Mutations in a nanobody against the RelE toxin

The surface covered by the binder lay mostly on β-strands of the addiction module toxin RelE from Gammaproteobacteria, and took in a small helical stretch and a loop. It mixed arginines with aromatic and aliphatic side chains. All structures and binding outcomes here were computed, and none was measured.

Target sequence, possibly one domain of the protein: MRVISKKPIREFWERHPEGRPVLEEWFRKVSRLAAVSFPELRQVFRSADYVDGYTLFDVGGNKYRIATVIHYDRQRLYVREVMTHAEYDRNAWRRK

Starting binder, a nanobody (VHH) of 117 residues: QVQLQESGGGLVQAGGSLRLSCAASGSGLNIADMGWYRQAPGKQRELVAVIDDEGTKYADSVKGRFTISRDNAKNTVYLQMDSLRPEDTAVYYCNALLFENLLKDYWGQGTQVTVSS

This is the structural model for those sequences.
């Protein structure tokens, strides 16, 4: 599916360079994924969670979180926010 | 809040062309994508085309015949429909998704496209 957009992911790893390899891998896996439902997506992303319409990814062994909205009919994943674990715990992404 | 206004629908003979337009209005619009869906009588609404900052997607049935484009300065999306077929007859709906609420789709009122043989 297409990621909308790579920009917030790239801006995040520019601030957190140690996370770039795992975020690039996540981007590649999602870009090649053709899942048509959350259960199918969870077969590939075993730690993914679905909360209030958002699909949440754990990346880098729980170091990073990516909050997304997925429209499966469009085969598009919309990046809401890329975060460290600490930023996620503060719920900053839900306030926007 | 966003409002979508479609225009450009009508009656055309098979093999003909139409261009649809959809203008988004409202303040502080941060558009994630815009697109076109269509619904023929007795059918489910289906995706025709969508455009975002990263590219486009088309339904297989319209690839090579339809072209989606946009004018970001005007928050307007266009659908150029060439080589029209009777099977393209439907109400065409503009759709927008905003970054402010990715869980809510905004829809236009629809514009009728009728392709006669």
């Amino acid at each position: 599916m297409r990621v909308i957009s790579k920009k917030p992911i790239r801006e995040f790893w520019e601030r957190h360079p140690e996370g770039r390899p795992v975020l690039e891998e996540w981007f590649r896996k999602v870009s090649r994924l053709a899942a048509v439902s959350f259960p199918e997506l969870r077969q590939v992303f075993r730690s993914a969670d679905y909360v209030d319409g958002y699909t949440l990814f754990d990346v880098g062994g729980n170091k990073y979180r990516i909050a997304t909205v997925i429209h499966y009919d469009r085969q598009r994943l919309y990046v809401r926010e890329v975060m460290t674990h600490a930023e996620y715990d503060r719920n900053a992404w839900r306030r926007k | 809040q966003v409002q979508l206004q479609e225009s450009g629908g009508g009656l055309v003979q098979a093999g003909g062309s139409l261009r649809l337009s959809c203008a988004a209005s409202g303040s502080g619009l941060n558009i994630a994508d815009m697109g076109w869906y269509r619904q023929a009588p007795g059918k489910q609404r289906e995706l025709v085309a969508v455009i975002d900052d990263e590219g486009t997607k088309y339904a297989d049935s319209v690839k090579g015949r339809f072209t989606i484009s946009r004018d970001n300065a005007k928050n307007t999306v266009y659908l150029q429909m060439d080589s029209l077929r009777p099977e393209d007859t439907a109400v065409y709906y503009c759709n927008a998704l905003l970054f402010e609420n990715l869980l809510k789709d905004y829809w236009g009122q629809g514009t009728q496209v009728t392709v006669s043989s």

Residues are numbered sequentially along each chain, without an antibody numbering scheme. The nanobody met the target through its three binding loops, CDR1 to CDR3, and part of its framework. Each variant was made from the working design, the best found up to that point, and compared with it.

1. On this prediction, D52→K in the binder's CDR2 would make binding much weaker. The aspartate had rested against target I4 and formed a salt bridge with target R76. With lysine, the complex could not be modelled reliably, so its new contacts were unknown. Reversing the charge probably turned an attraction to the arginine into a repulsion. The starting sequence remained the working design.

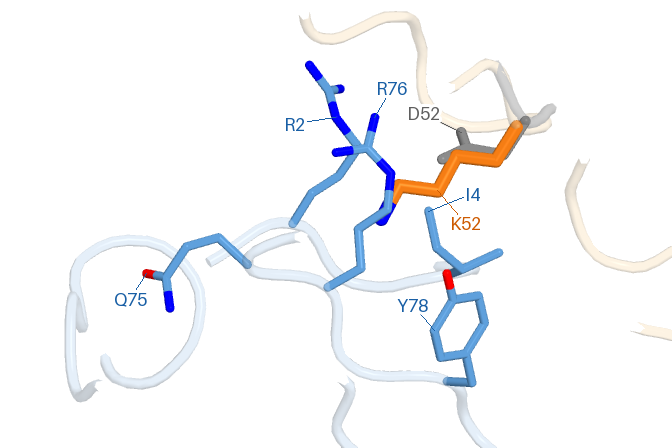
D52→K near target R2, I4 and R76, with the variant laid onto the earlier design's pose; in the close-ups the old side chain is gray, the new one orange and the target's residues blue. Each close-up shows one of several predicted models, with close polar atoms joined by dashes; the text goes by what most predictions agree on, which may be fewer bonds.

2. With V50→E in CDR2 and L102→V in CDR3, the binder was predicted to underperform the working design. Binder V50 had touched target R76, while binder L102 had lain against target V69 and Y78 and made a backbone hydrogen bond to target H71. No dependable pose emerged for the variant. A charge at position 50 or a shorter side chain at 102 could each have disturbed the fit, and neither mutation was kept.

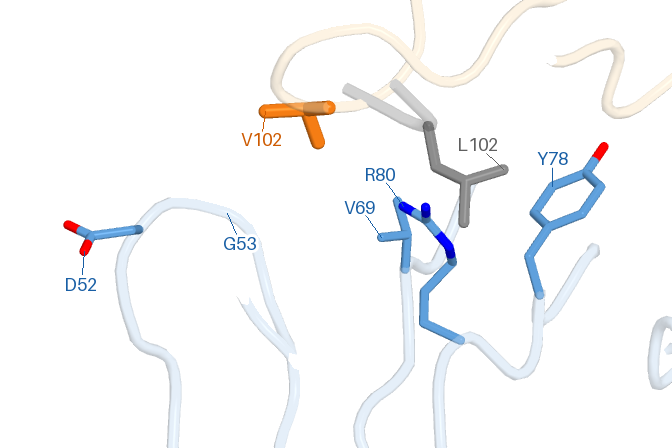
L102→V beside target V69, Y78 and R80.

3. The variant carrying A32→F in CDR1 and L103→R in CDR3 showed poorer predicted binding. The small alanine had sat against target Y78, and the leucine had covered target G53, Y54 and V69. The variant's placement was too uncertain to read contacts from. Phenylalanine may have been too bulky, or arginine ill suited to a largely nonpolar patch, but the two effects could not be separated. Both mutations were dropped.

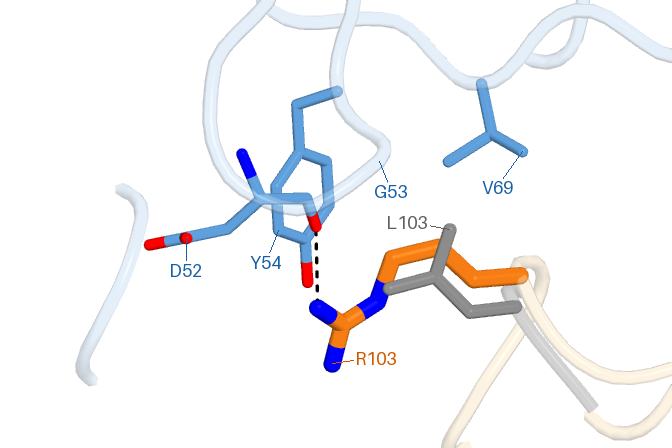
L103→R beside target G53, Y54 and V69.

4. By the calculation, F99→L and D105→E, both in CDR3, would leave binding about the same. Binder F99 had touched target I4, whereas the smaller leucine found no lasting partner. Glutamate at 105 preserved the aspartate's salt bridge to target R74 and also reached target H71. Either both changes mattered little, or a loss at one position offset a gain at the other. The working design was unchanged.

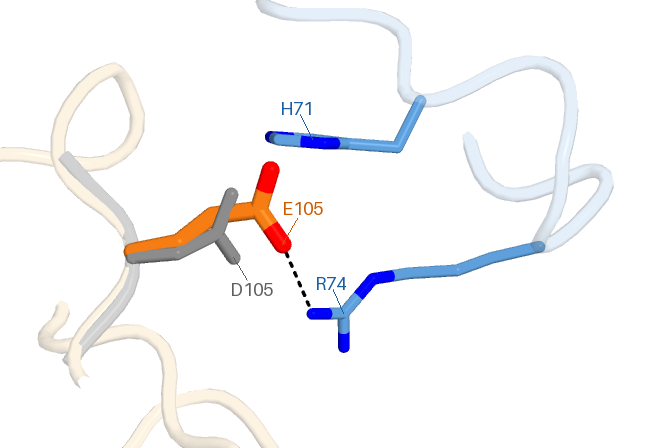
D105→E beside target H71 and R74.

5. With L97→I in CDR3, the binder far outperformed the working design in the prediction. Leucine had contacted target H71 and Y78; isoleucine kept both and added target R74. New salt bridges appeared elsewhere, from binder D33 to target R76 and from binder D52 and E54 to target R2. In exchange, binder E54 lost its backbone hydrogen bond to R2 and its contact with target I4, and binder L102 lost its backbone bond to H71. Isoleucine branches closer to the backbone than leucine, and this shape may have seated the nanobody so that its acidic residues met the arginines more fully. The variant became the working design.

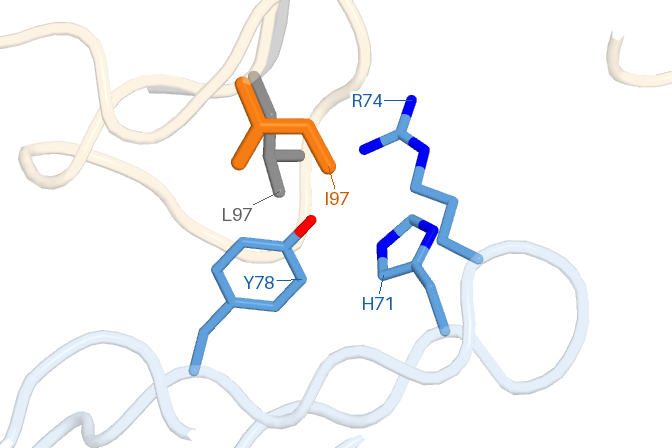
L97→I among target H71, R74 and Y78.

6. The L102→Q variant showed much poorer predicted binding. In the working design, this CDR3 leucine lay against target V69, Y78 and R80, but glutamine only grazed target Y54. The binder shifted, losing the salt bridges from its D33 to target R74 and from its E54 to target R2, along with the hydrogen bond from its framework Y37 to target D73. New contacts from binder E54 to target S5 and K6, and from binder L103 to Y78, evidently did not compensate. A polar amide seemed a poor substitute for a hydrocarbon on this patch, and leucine was retained.

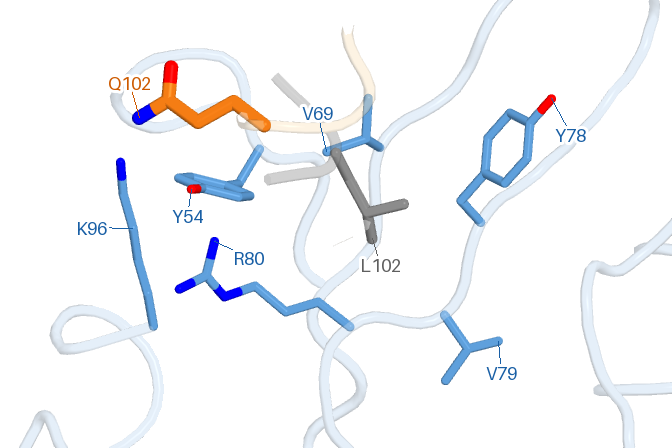
L102→Q with target Y54, V69, Y78 and R80.

7. On this prediction, V50→E alone would make binding weaker. The CDR2 valine had only brushed target R74 and R76, and glutamate formed a salt bridge with R76. However, the links from binder D33 to target R74, binder Y37 to target D73 and binder E54 to target R2 all disappeared. Binder E54 met target S5 and K6 instead, and binder L102 regained its backbone bond to target H71. Since binder D33 and D52 already paired with R76, another carboxylate may have cost more in rearrangement than it returned. The mutation was set aside.

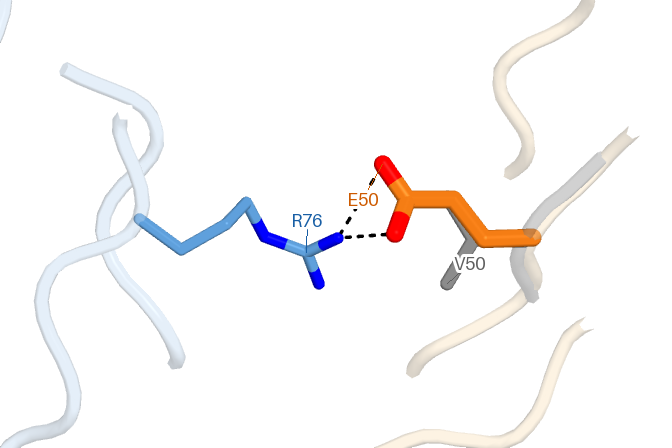
V50→E beside target R76, with the old binder laid onto the new pose.

8. With E54→M in CDR2 and L103→I in CDR3, the binder was expected to roughly match the working design. Methionine gave up the glutamate's salt bridge and barely reached target R2, while isoleucine covered target G53, Y54 and V69 as leucine had. Binder L102 recovered its backbone bond to target H71, but the links from binder D33 to target R74, binder Y37 to target D73 and the backbone of binder G55 to target R76 were lost. The contacts did not explain why these losses cost so little. Neither mutation was carried forward.

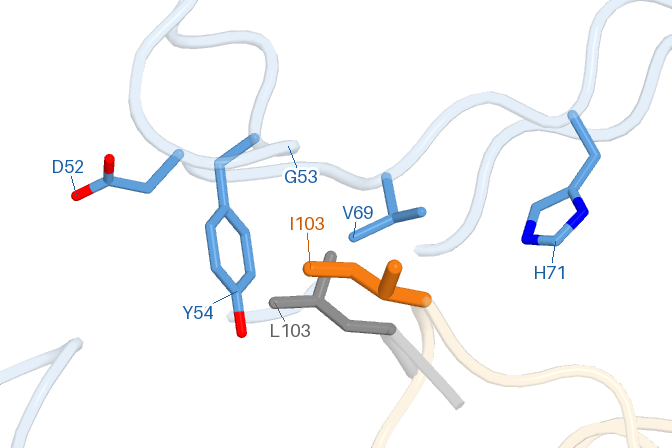
L103→I beside target G53, Y54 and V69.

9. The variant combining E54→V in CDR2 with I97→L in CDR3 showed much poorer computed binding. It removed the glutamate that paired with target R2 and the isoleucine that fitted against target H71, R74 and Y78, and it yielded no trustworthy pose. Reversing the mutation of variant 5 plausibly accounted for much of the decline, particularly as variant 8 had tolerated loss of the glutamate. A separate penalty from valine could not be excluded. The working design stood.

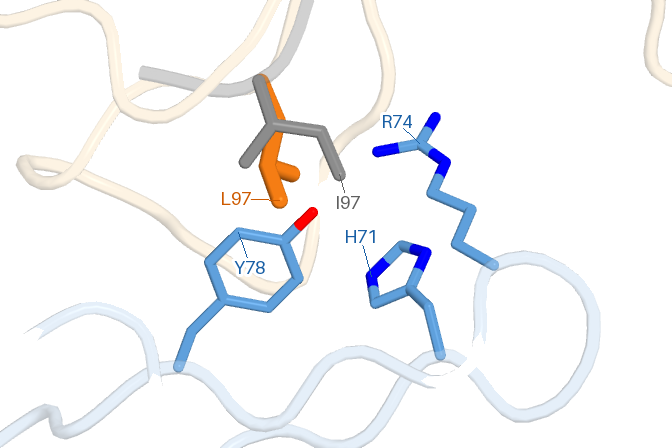
I97→L among target H71, R74 and Y78.

10. According to the model, N95→T in CDR3 would make binding little different. Asparagine had formed a hydrogen bond with target R74, and threonine did the same. Binder L102 gained its backbone bond to target H71, while binder G55 lost its own to target R76. Either small polar side chain apparently could offer the arginine an oxygen as acceptor. Asparagine was kept.

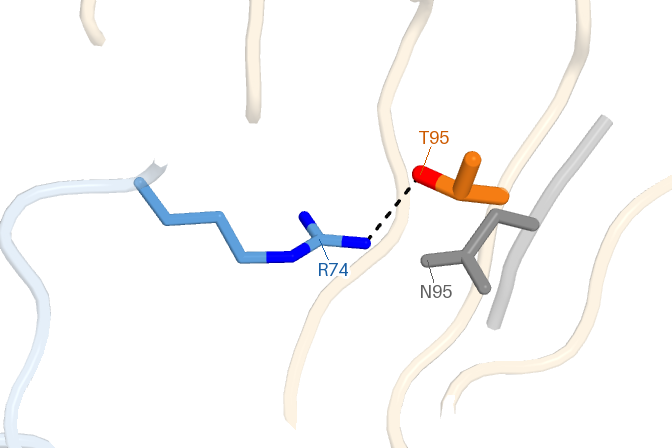
N95→T beside target R74.

11. With D33→V in CDR1, the binder was predicted to fall short of the working design. The aspartate had bridged both target R74 and R76, and had touched and hydrogen-bonded to target Y78. Valine offered only nonpolar contact with target I4 and Y78. The binder moved, and its Y37, D52 and E54 lost their polar links to target D73, R76 and R2, respectively, although its E54 reached target S5 and K6 and its L102 bonded to target H71. The carboxylate therefore appeared to help hold the wider polar network in register, and it was retained.

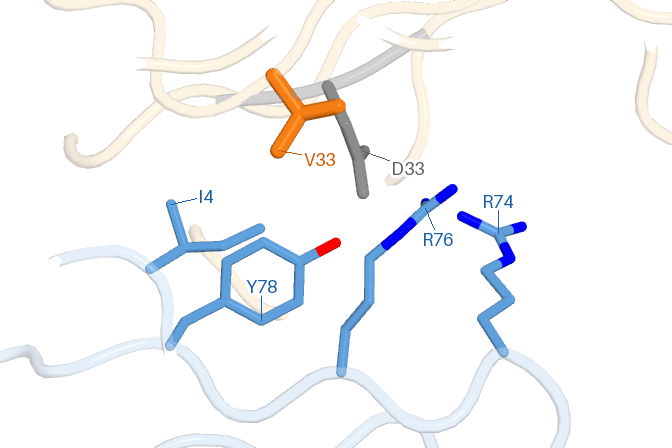
D33→V among target I4, R74, R76 and Y78.

12. The L102→F variant showed better predicted binding. Leucine had contacted target V69, Y78 and R80. Phenylalanine kept V69 and Y78, gave up R80 and restored the CDR3 backbone hydrogen bond to target H71. That bond had also returned in variants that did not improve, so the likelier cause was the broad, nonpolar ring fitting against the valine and tyrosine. This reading agreed with the poor result for glutamine at the same position. The variant, now carrying I97 and F102, became the working design.

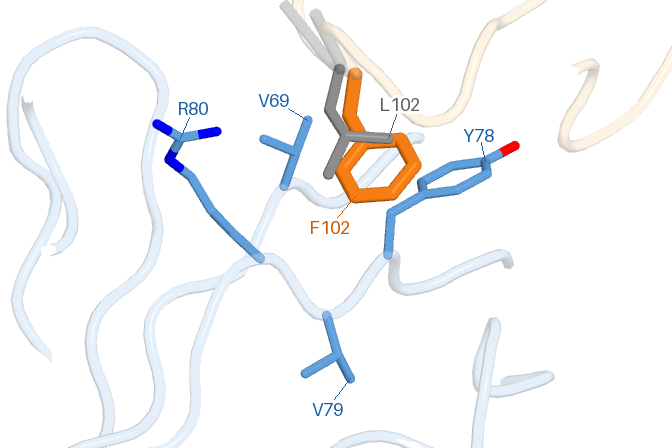
L102→F beside target V69, Y78 and R80.

13. On this prediction, D33→E in CDR1 together with D52→P in CDR2 would make binding much weaker. Binder D33 had engaged target R74, R76 and Y78, and binder D52 had touched target I4 and bridged target R2 and R76. The variant could not be placed with confidence. Glutamate preserved the charge but lengthened its reach, whereas proline removed a charge and constrained the backbone. Either might have disrupted the pairing with the arginines, and both aspartates stayed.

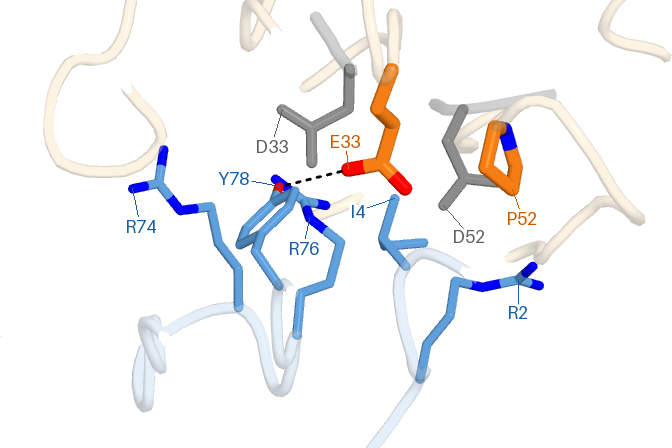
D33→E and D52→P near target R2, R74, R76 and Y78.

14. With K104→R in CDR3, the binder approximately matched the working design in the calculation. Neither lysine nor arginine made a persistent contact with the target. Exchanging one positive side chain for another presumably left the interface undisturbed, and the mutation was not adopted.

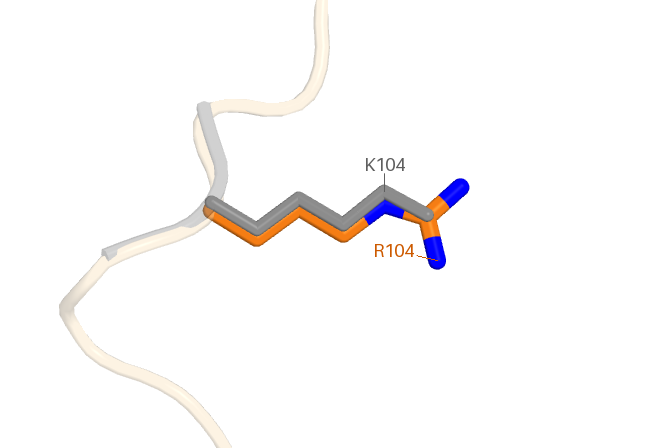
K104→R, with no target residue close enough to be drawn.

15. The variant with D33→Y in CDR1 and F102→A in CDR3 showed much poorer predicted binding and gave no reliable pose. Tyrosine removed the charge that had paired with target R74 and R76, and alanine removed the ring that had lain against target V69 and Y78. Earlier single mutations suggested that both positions mattered, but their shares in this decline were unknown. The working design was kept.

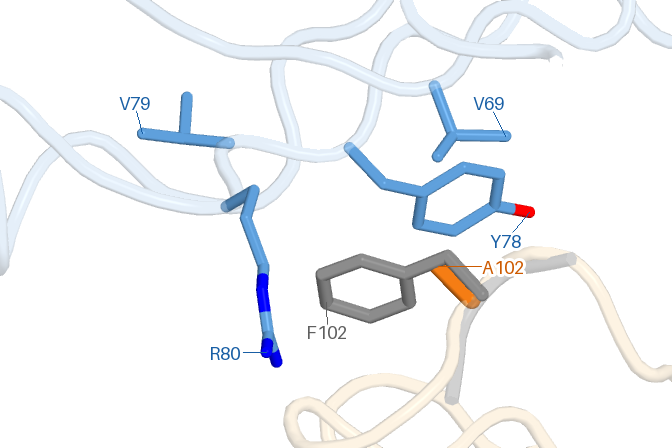
F102→A beside target V69, Y78 and R80.

16. By the calculation, G55→S in CDR2 and D105→L in CDR3 would make binding much stronger. Glycine had only lightly touched target R76 in the working design, whereas serine hydrogen-bonded to it through both backbone and side chain. Aspartate at 105 by then merely grazed target H71, as did the leucine replacing it. Binder D33 also gained contact with target I4, and framework L47 with target R74. The serine's bonds offered the more visible explanation, but removing a poorly paired charge might also have helped, and neither mutation was tested alone. Both were carried forward.

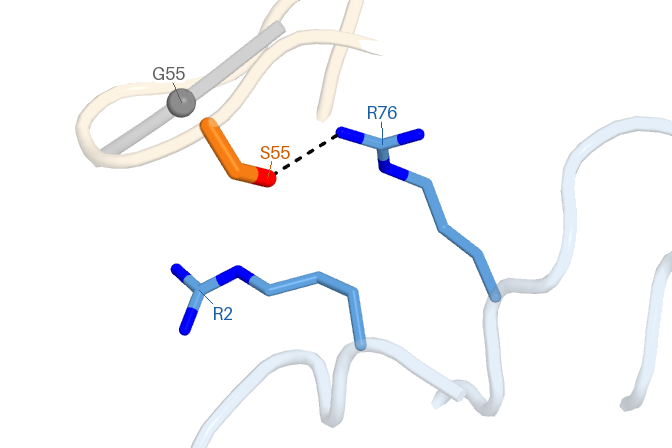
G55→S near target R2 and R76.

Variant 16 was the best design overall. It differed from the start by G55→S, L97→I, L102→F and D105→L, had a confidently modelled interface, and was predicted to bind far better than the starting nanobody.

Final sequence: QVQLQESGGGLVQAGGSLRLSCAASGSGLNIADMGWYRQAPGKQRELVAVIDDESTKYADSVKGRFTISRDNAKNTVYLQMDSLRPEDTAVYYCNAILFENFLKLYWGQGTQVTVSS

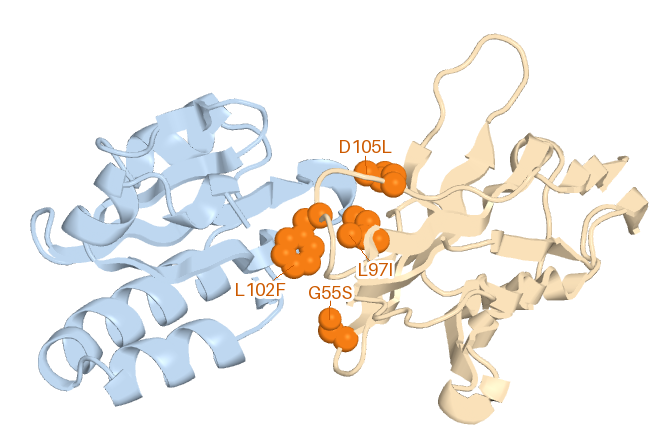
The whole final complex, with the target pale blue, the binder pale orange and the side chains that differ from the start as orange spheres.

The predictions favored a binder that met the target's R2, R74 and R76 with well-placed oxygens. Aspartates at binder positions 33 and 52 were central, each bridging a pair of arginines. They were supported by small polar side chains: asparagine or threonine at 95 toward R74 and, in combination with leucine at 105, serine at 55 toward R76. Framework Y37 added hydrogen bonds to target D73 and R74, while the salt bridge from binder E54 seemed more dispensable.

For the target surface around V69, H71 and Y78, the predictions favored shaped nonpolar side chains from CDR3: isoleucine over leucine at 97, and phenylalanine over leucine at 102. Leucine or isoleucine at 103 covered the adjoining target G53, Y54 and V69. They disfavored lysine at binder position 52, valine at 33, glutamine at 102 and an extra acid at 50, despite the salt bridge it formed. Bulk at 32, arginine at 103, proline at 52, glutamate or tyrosine at 33, valine at 54 and small side chains at 102 were also suspect, although each had been tried only alongside another mutation.